# Antibody Fv variants against an HTH DNA binding domain-containing protein

Target, an HTH DNA binding domain-containing protein from Alphaproteobacteria: MEIACLTAMRHLDDIQAWSARAETMMAPLSGKTPPALRAVLTEWPVVSAPMAETLTGASRGAVQRNLAWMEAQGLICEVTGKECFRMWRAMP

Starting Fv (heavy chain H: and light chain L:, each numbered sequentially): VH: QITLKESGPTLVKPTQTLTLTCTVSGFSVTRKSVNWIRQPPGKALEWLGVIFGIGIKSYNAAFMSRLTITKDNSKNQVVLTMNNMDPVDTATYYCAREELLPNSDYLDYWGQGTLVTVSS VL: DIQMTQSPSSLSASVGDRVTITCKASQDIYTKLAWYQQKPGKAPKLLIYDASTRFTGVPDRFSGSGYGTDFTFTISSLQPEDIATYFCQQDYSANDTFGQGTKLEIK

This is the structural model for those sequences.
């Protein structure tokens, strides 16, 4: 898809800045799921919990707990507004 | 039955690149994290790195400048590449599957390990 | 890195004895500790995770306890097949670290 080339050029600094901020804020969290989720959110513009489970290989509980924590910290926001299907993205 | 098996050269010369392959069965490398761990003779195990479900990676900072972990989904394999080998890198190398749970991570299945000797 | 210090480094006991191995972390790791068994020439096997939870299929004689920095692994009644090296591993940080191991032998 050719759209990614132009978007990547404009968003690269924002993604790098978010990643550095997220790494610092997430440092108190334990285990491998936090850095895996940070990586998922830097590579994918919008992420659901099932996508994060598949991409990381982490359990549903591990993914949901960390997404909820990240949202509470302002690192990600829910973008869909839907009751039964939720998507998140990184908050620059 | 879940199994992991390491394969590759058992003797490598200093400065050469080591390539080890972890072949797994009983699960898909796209569904679980696979780690590489080594044990130098008479020393504690050292974690080298992990490759997550669909290819995201994390490495031990001590090794990240010369370490690459990749995978081949069609062969259900994980590959370790370590550049610029030195005699201090002589160790038994293991691959292991990891579960990432809400309150714990654990390495539930390990390969048998392969001894790699680095010498002239 | 979080250092894991295991004691004793080796241990000799008789069949039926209670065996205790300890593992100390250099900082608080809460319950984020696992115990593994490795028999000579074989792959390591997970026995205990989350400090005290037995992995599937692990016999009742194996148990773990502890919180914070001090952890204990116990075999309540030693069996001949328990000859192995036992080691702990912390999973509090994303960078795994391991104890040096305890070699267990039967008298």
């Amino acid at each position: 898809m050719e759209i990614a080339c132009l978007t990547a050029m404009r968003h690269l600094d924002d993604i790098q800045a978010w990643s550095a901020r997220a790494e610092t804020m997430m440092a108190p969290l334990s285990g491998k799921t936090p850095p895996a989720l940070r990586a998922v959110l830097t590579e994918w513009p919008v992420v659901s919990a099932p996508m994060a489970e598949t991409l990381t290989g982490a359990s549903r509980g591990a993914v949901q707990r960390n997404l909820a924590w990240m949202e509470a910290q302002g690192l990600i926001c829910e973008v869909t507004g839907k009751e039964c299907f939720r998507m998140w993205r990184a908050m620059p | 039955q879940i199994t992991l098996k390491e394969s590759g050269p058992t003797l490598v010369k200093p400065t050469q690149t080591l390539t080890l392959t972890c072949t797994v069965s009983g699960f898909s490398v796209t569904r679980k994290s696979v780690n590489w761990i080594r044990q130098p003779p008479g020393k504690a195990l050292e974690w080298l790195g992990v490759i997550f479900g669909i290819g995201i990676k994390s490495y031990n900072a001590a090794f990240m400048s010369r370490l690459t972990i990749t995978k081949d989904n069609s062969k259900n394999q994980v590959v370790l590449t370590m550049n610029n080998m030195d005699p201090v890198d002589t160790a038994t190398y293991y691959c292991a599957r990891e579960e990432l749970l809400p309150n714990s991570d654990y390495l539930d299945y390990w390969g048998q390990g392969t001894l790699v000797t680095v010498s002239s | 890195d979080i250092q894991m210090t295991q004691s004793p480094s080796s241990l000799s006991a008789s069949v039926g004895d209670r065996v205790t191995i300890t593992c100390k972390a250099s900082q608080d790791i809460y319950t984020k500790l696992a115990w593994y068994q490795q028999k000579p020439g074989k792959a390591p096997k997970l026995l205990i995770y989350d400090a005290s939870t037995r992995f599937t299929g692990v016999p009742d004689r194996f148990s773990g306890s502890g919180y914070g920095t001090d952890f204990t692994f116990t075999i309540s009644s030693l069996q001949p097949e328990d000859i192995a090296t036992y080691f702990c591993q912390q999973d509090y940080s994303a960078n795994d670290t391991f104890g040096q191991g305890t070699k267990l032998e039967i008298k």

All structures and outcomes were computed by a prediction model, and none was confirmed experimentally.

(1) The replacement H:S58->L matched the baseline, initially the starting Fv, in predicted binding. The CDR-H2 serine had made no steady target contact, whereas leucine packed against target P35. L:A94 gained a backbone hydrogen bond to target K32, but H:G53 lost its bond to target T56. These changes may have cancelled out, and serine was retained.

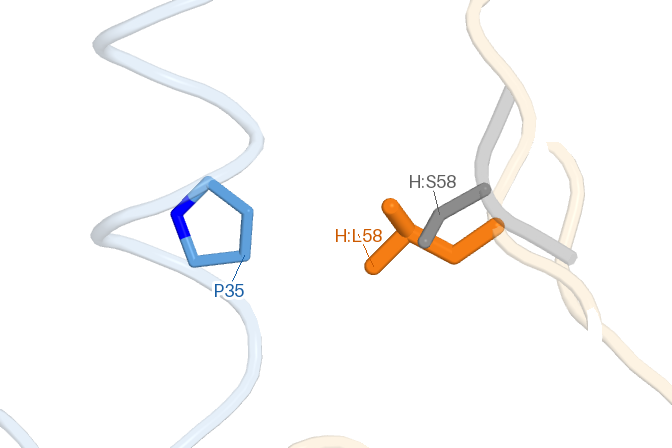
H:S58->L beside target P35, with the old side chain gray, the new one orange and the target blue. The close-ups each come from a single predicted structure, whose polar contacts are dashed; a bond that most other predictions lack is treated as absent in the text.

(2) Relative to the baseline, H:N35->D with H:F52->G made the Fv a far poorer predicted binder. H:N35 in CDR-H1 had only grazed target K32, while the H:F52 ring in CDR-H2 had lain against target K32, A36 and T56. The variant could not be placed reliably on the target and was dropped. Losing the ring plausibly left a cavity, although neither replacement was tested alone.

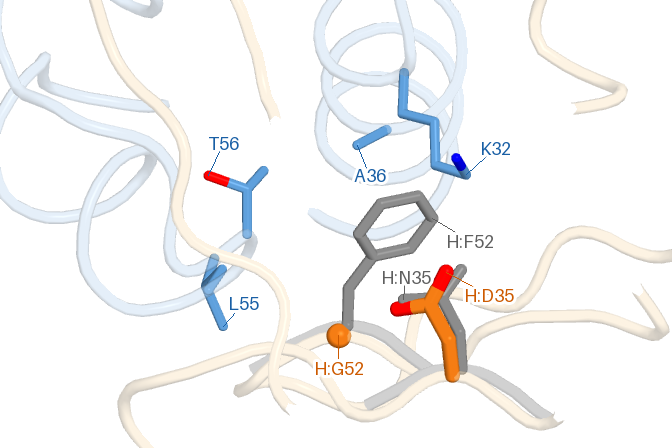
H:F52->G and H:N35->D, superimposed on the baseline pose, with target K32, A36, L55 and T56.

(3) With H:D105->E, computed binding came out far weaker than for the baseline. The CDR-H3 aspartate had accepted a hydrogen bond from the backbone of target K32, and glutamate gave no dependable complex. Because glutamate keeps the charge but adds a methylene group, side-chain length probably mattered. Aspartate was kept.

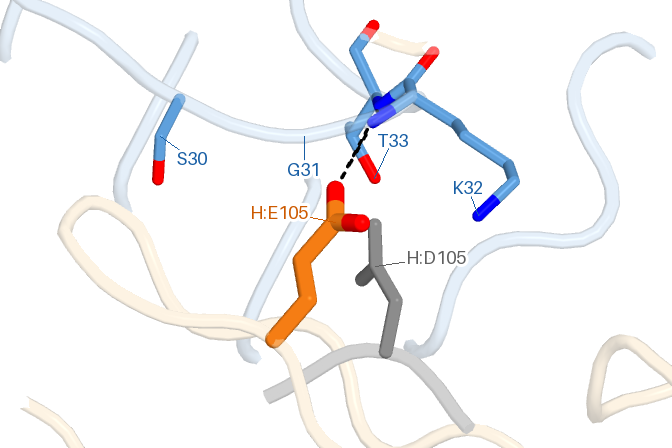
H:D105->E with target S30, G31, K32 and T33.

(4) Once H:L100->T was made, the modelled interaction was severely undermined. This CDR-H3 leucine had packed against target A58 while its backbone hydrogen-bonded to target S59 in the same loop. The variant's binding mode was uncertain, and it was discarded. A shorter, polar, β-branched side chain may have supported neither the packing nor the backbone pairing.

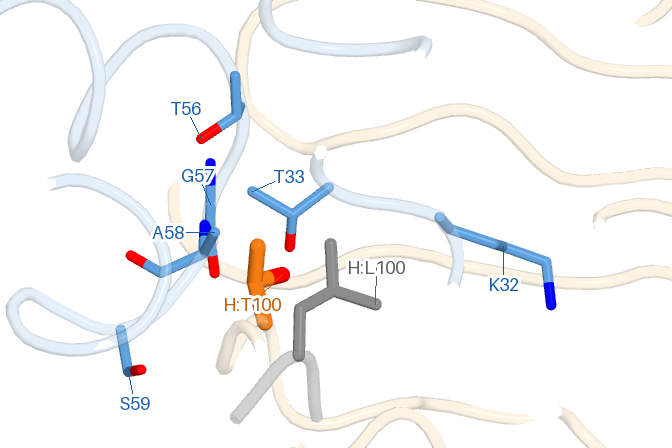
H:L100->T, superimposed on the baseline pose, with target K32, T33 and T56 to S59.

(5) The predicted affinity conferred by H:G53->A with H:L100->E trailed that of the baseline by a wide margin. H:G53 in CDR-H2 had formed a backbone-to-backbone hydrogen bond with target T56, and H:L100 had engaged target A58 and S59. No reliable complex emerged, and the pair was rejected. A carboxylate at a nonpolar contact was a likely cost, but the effect of alanine could not be separated.

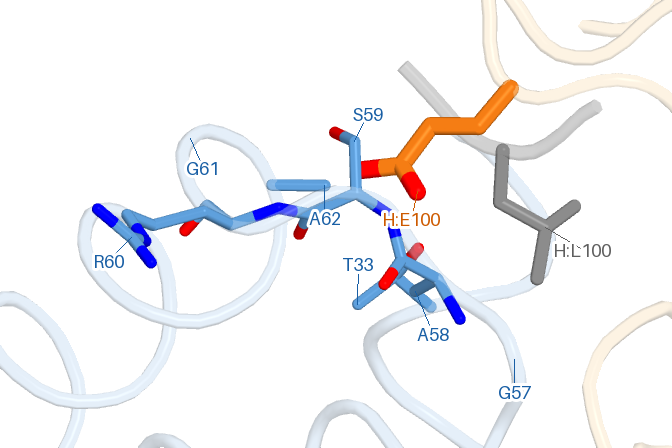
H:L100->E, superimposed on the baseline pose, with target T33 and G57 to A62.

(6) In the H:D105->S variant, predicted recognition of the target was far poorer than in the baseline. The Fv had no well-defined placement, and aspartate again stayed. Serine is short and neutral, so it may have failed to reproduce the bond to the target K32 backbone. Together with variant 3, this suggested a need for a carboxylate at a particular reach.

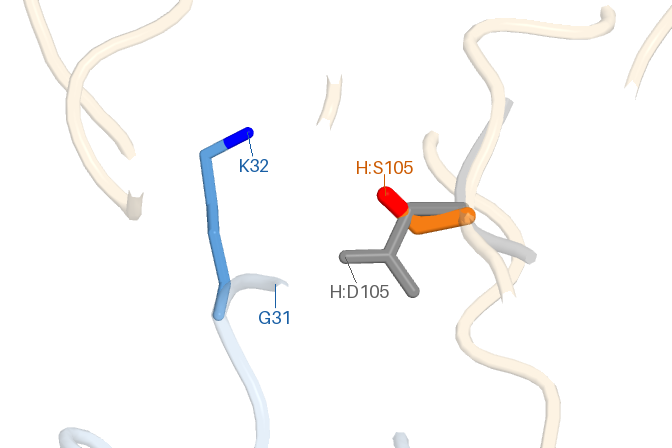
H:D105->S with target G31 and K32.

(7) The replacement H:L101->N greatly underperformed the baseline in predicted binding. The CDR-H3 leucine had only brushed target S59 and A62, yet asparagine left the complex unresolved and was not adopted. Such slight contacts did not explain the loss; leucine may have helped to shape its own loop.

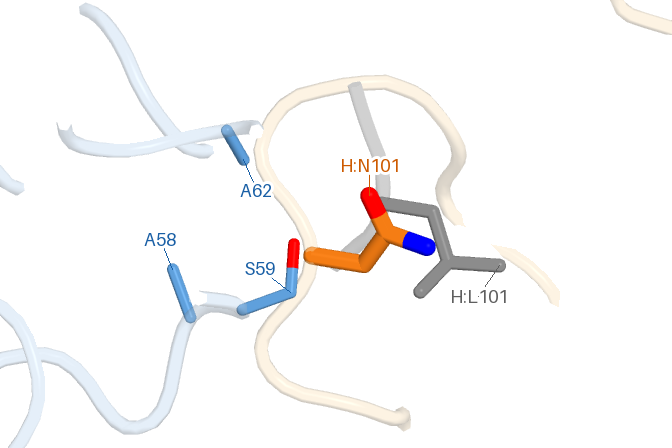
H:L101->N, superimposed on the baseline pose, with target A58, S59 and A62.

(8) Relative to the baseline, H:G53->L with H:I54->E yielded a much poorer predicted binder. The original CDR-H2 residues had paired with the backbone of target T56 and L55, respectively, and H:I54 had also packed against that leucine. The variant lacked a trustworthy pose and was set aside. Either added bulk or a charge beside a nonpolar surface could have disturbed the pairing.

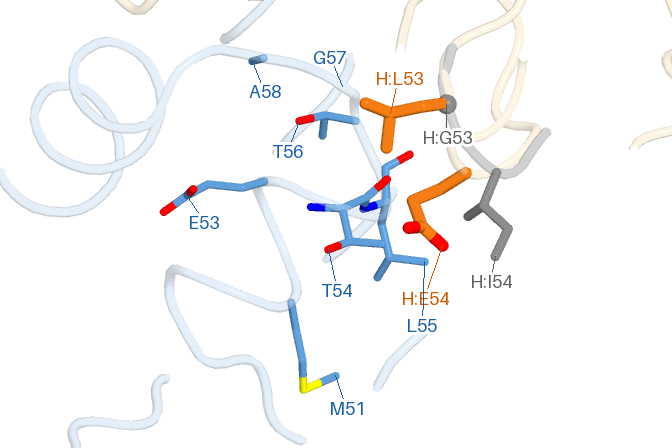
H:I54->E and H:G53->L, superimposed on the baseline pose, with target M51 and E53 to A58.

(9) With H:G53->P and H:P102->T, computed binding came out stronger than for the baseline. H:P53 packed against target L55, T56 and G57 in place of the glycine's hydrogen bond. In CDR-H3, H:P102 had simply rested on target G61 and A62. Threonine packed against target G61 and R65, hydrogen-bonded to the A62 backbone, and bonded to R65 through its own backbone. Elsewhere, H:R31 gained a hydrogen bond to target T54, H:F52 lost contact with target T56, and L:K32 came near the like-charged target R65. A stiffer CDR-H2 or the new polar contacts with the target helix could have explained the gain, but neither replacement was isolated. Both entered the new baseline.

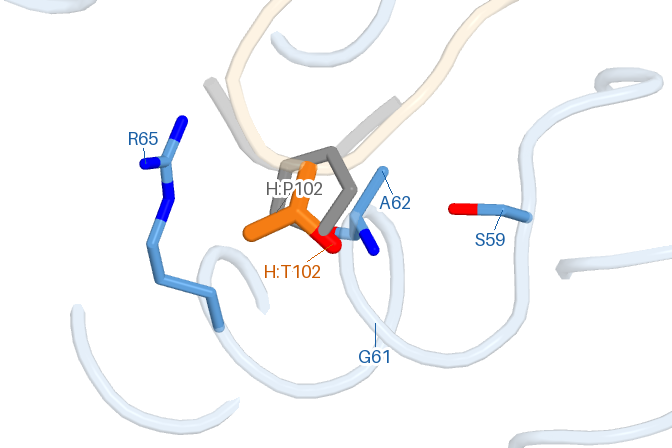
H:P102->T with target S59, G61, A62 and R65.

(10) Once H:L101->F was made, the predicted interaction was sharply weakened. Leucine had still made only marginal contact with target S59 and A62, but phenylalanine gave no credible placement and was rejected. With polar and aromatic replacements both failing, the size and shape of leucine seemed to matter beyond hydrophobicity alone.

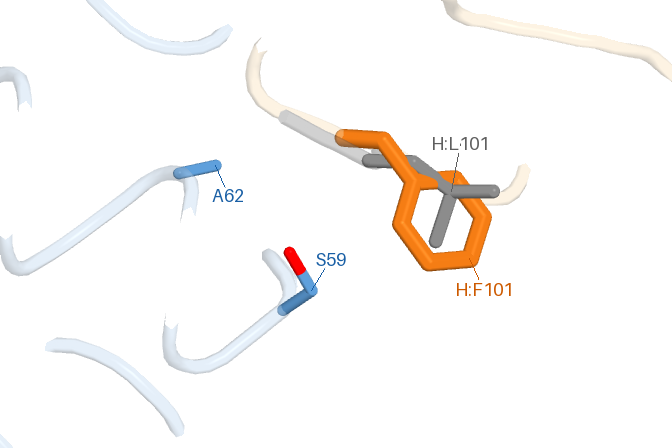
H:L101->F with target S59 and A62.

(11) The affinity expected from H:N103->P fell far below that of the baseline. The CDR-H3 asparagine had hydrogen-bonded to target R65, whereas proline made no persistent contact. H:T102 also lost its packing on target G61 and its backbone bond to target R65, and H:R31 lost its bond to target T54. Proline restricts the backbone and probably distorted the neighbouring segment. Asparagine was retained.

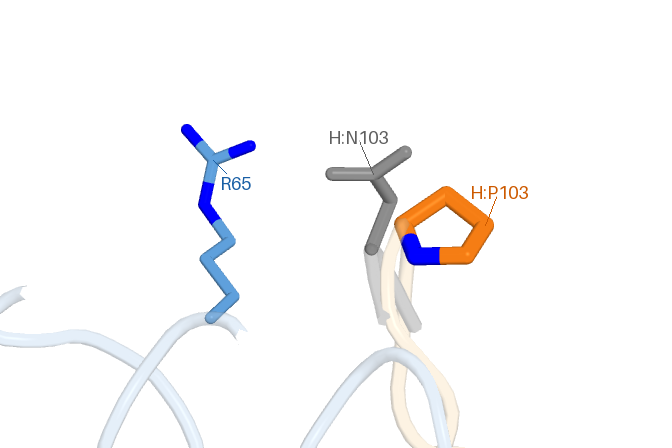
H:N103->P with target R65.

(12) In the H:I54->G variant, modelled recognition was improved over the baseline. Isoleucine had packed against target W44 and L55; glycine gave up these contacts but kept the backbone hydrogen bond to L55. H:F52 regained target T56 and H:I56 picked up packing on target V40, while H:R31 lost its bond to target T54 and H:L100 lost a contact with target K32. The small, flexible glycine may have let CDR-H2 settle better against the target helices. This variant became the baseline.

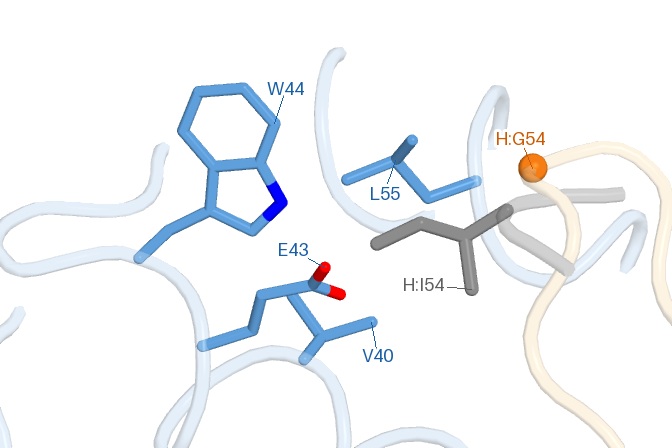
H:I54->G with target V40, E43, W44 and L55.

(13) The replacement H:F52->I was predicted to underperform the baseline. Phenylalanine had spanned target K32, A36 and T56, but isoleucine reached only T56. Renewed packing of H:L100 on target K32 apparently did not compensate. The broad ring seemed better suited to bridging these residues and was kept.

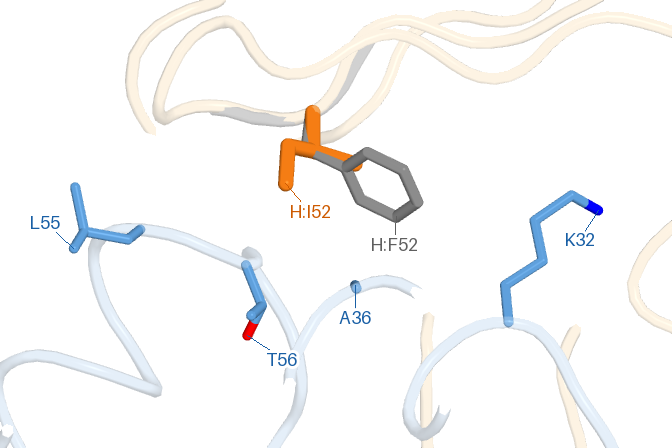
H:F52->I with target K32, A36, L55 and T56.

(14) Relative to the baseline, H:P53->L made the Fv a far weaker binder in the model. Proline had fitted against target T56 and G57, where a helix gives way to a loop, and leucine produced no convincing complex. The site probably had little room for a long side chain, consistent with variant 8. Proline remained.

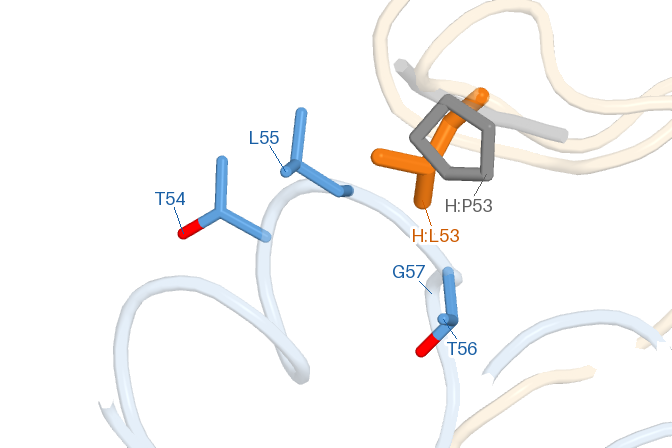
H:P53->L with target T54, L55, T56 and G57.

(15) With H:T102->D, predicted binding came out about equal to the baseline. Aspartate kept the packing on target G61 and the backbone bond to target R65, but exchanged the bond to target A62 for one from its own backbone to target S59. H:N103 also lost its bond to target R65, suggesting that this bond alone did not account for variant 11. A negative charge near the arginine may have offset the losses. Threonine was retained.

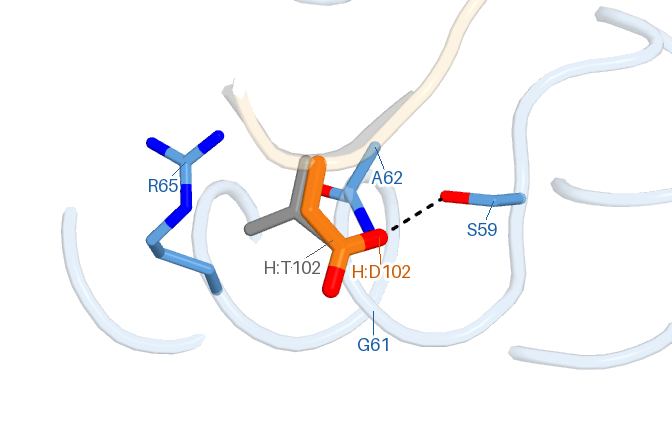
H:T102->D with target S59, G61, A62 and R65.

(16) The computed affinity conferred by H:R31->F roughly equalled that of the baseline. Both side chains at this CDR-H1 position only skimmed target G57. The arginine's bond to target T54 had already disappeared in variant 12, so there was probably little to lose. The replacement was not carried forward.

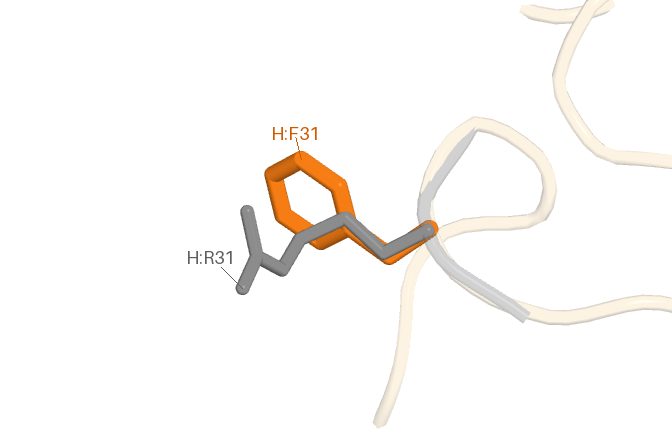
H:R31->F, with no target residue close enough to be drawn.

The best design overall was variant 12, which carried H:G53->P, H:I54->G and H:P102->T. Its interface was modelled with confidence, and it was predicted to bind far better than the starting Fv.

Final sequence: VH: QITLKESGPTLVKPTQTLTLTCTVSGFSVTRKSVNWIRQPPGKALEWLGVIFPGGIKSYNAAFMSRLTITKDNSKNQVVLTMNNMDPVDTATYYCAREELLTNSDYLDYWGQGTLVTVSS VL: DIQMTQSPSSLSASVGDRVTITCKASQDIYTKLAWYQQKPGKAPKLLIYDASTRFTGVPDRFSGSGYGTDFTFTISSLQPEDIATYFCQQDYSANDTFGQGTKLEIK

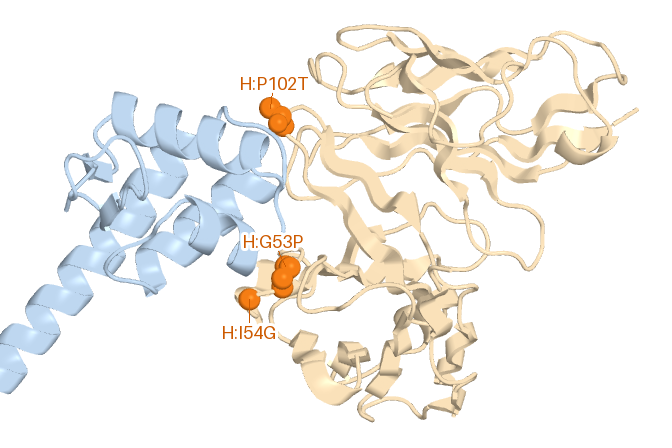
The whole final complex, with the target pale blue, the Fv pale orange and the side chains that differ from the start as orange spheres.

The predictions favored a binder that surrounded target K32. H:E98 and L:D96 supplied salt bridges, H:W47, H:V50, H:F52 and L:A94 packed around the lysine, and H:D105 bonded to its backbone. L:Y92 held the adjacent target loop at P28, S30 and G31. Of these binder positions, only H:52 and H:105 were varied, and they preferred phenylalanine and aspartate, respectively.

Along target L55 to G57, the favored arrangement was a compact H:P53 followed by a backbone-bonded H:G54, with nonpolar H:I56 covering target A39 and V40. From target A58 to R65, it was leucine at both H:100 and H:101, a small polar residue such as threonine or aspartate at H:102, and asparagine at H:103. H:31 and H:58 each tolerated a hydrophobic replacement without benefit. The predictions argued against removing the H:52 ring, placing a long side chain at H:53, introducing polarity at H:100, putting proline at H:103, and exchanging H:L101 or H:D105, even for a residue of similar hydrophobicity or charge.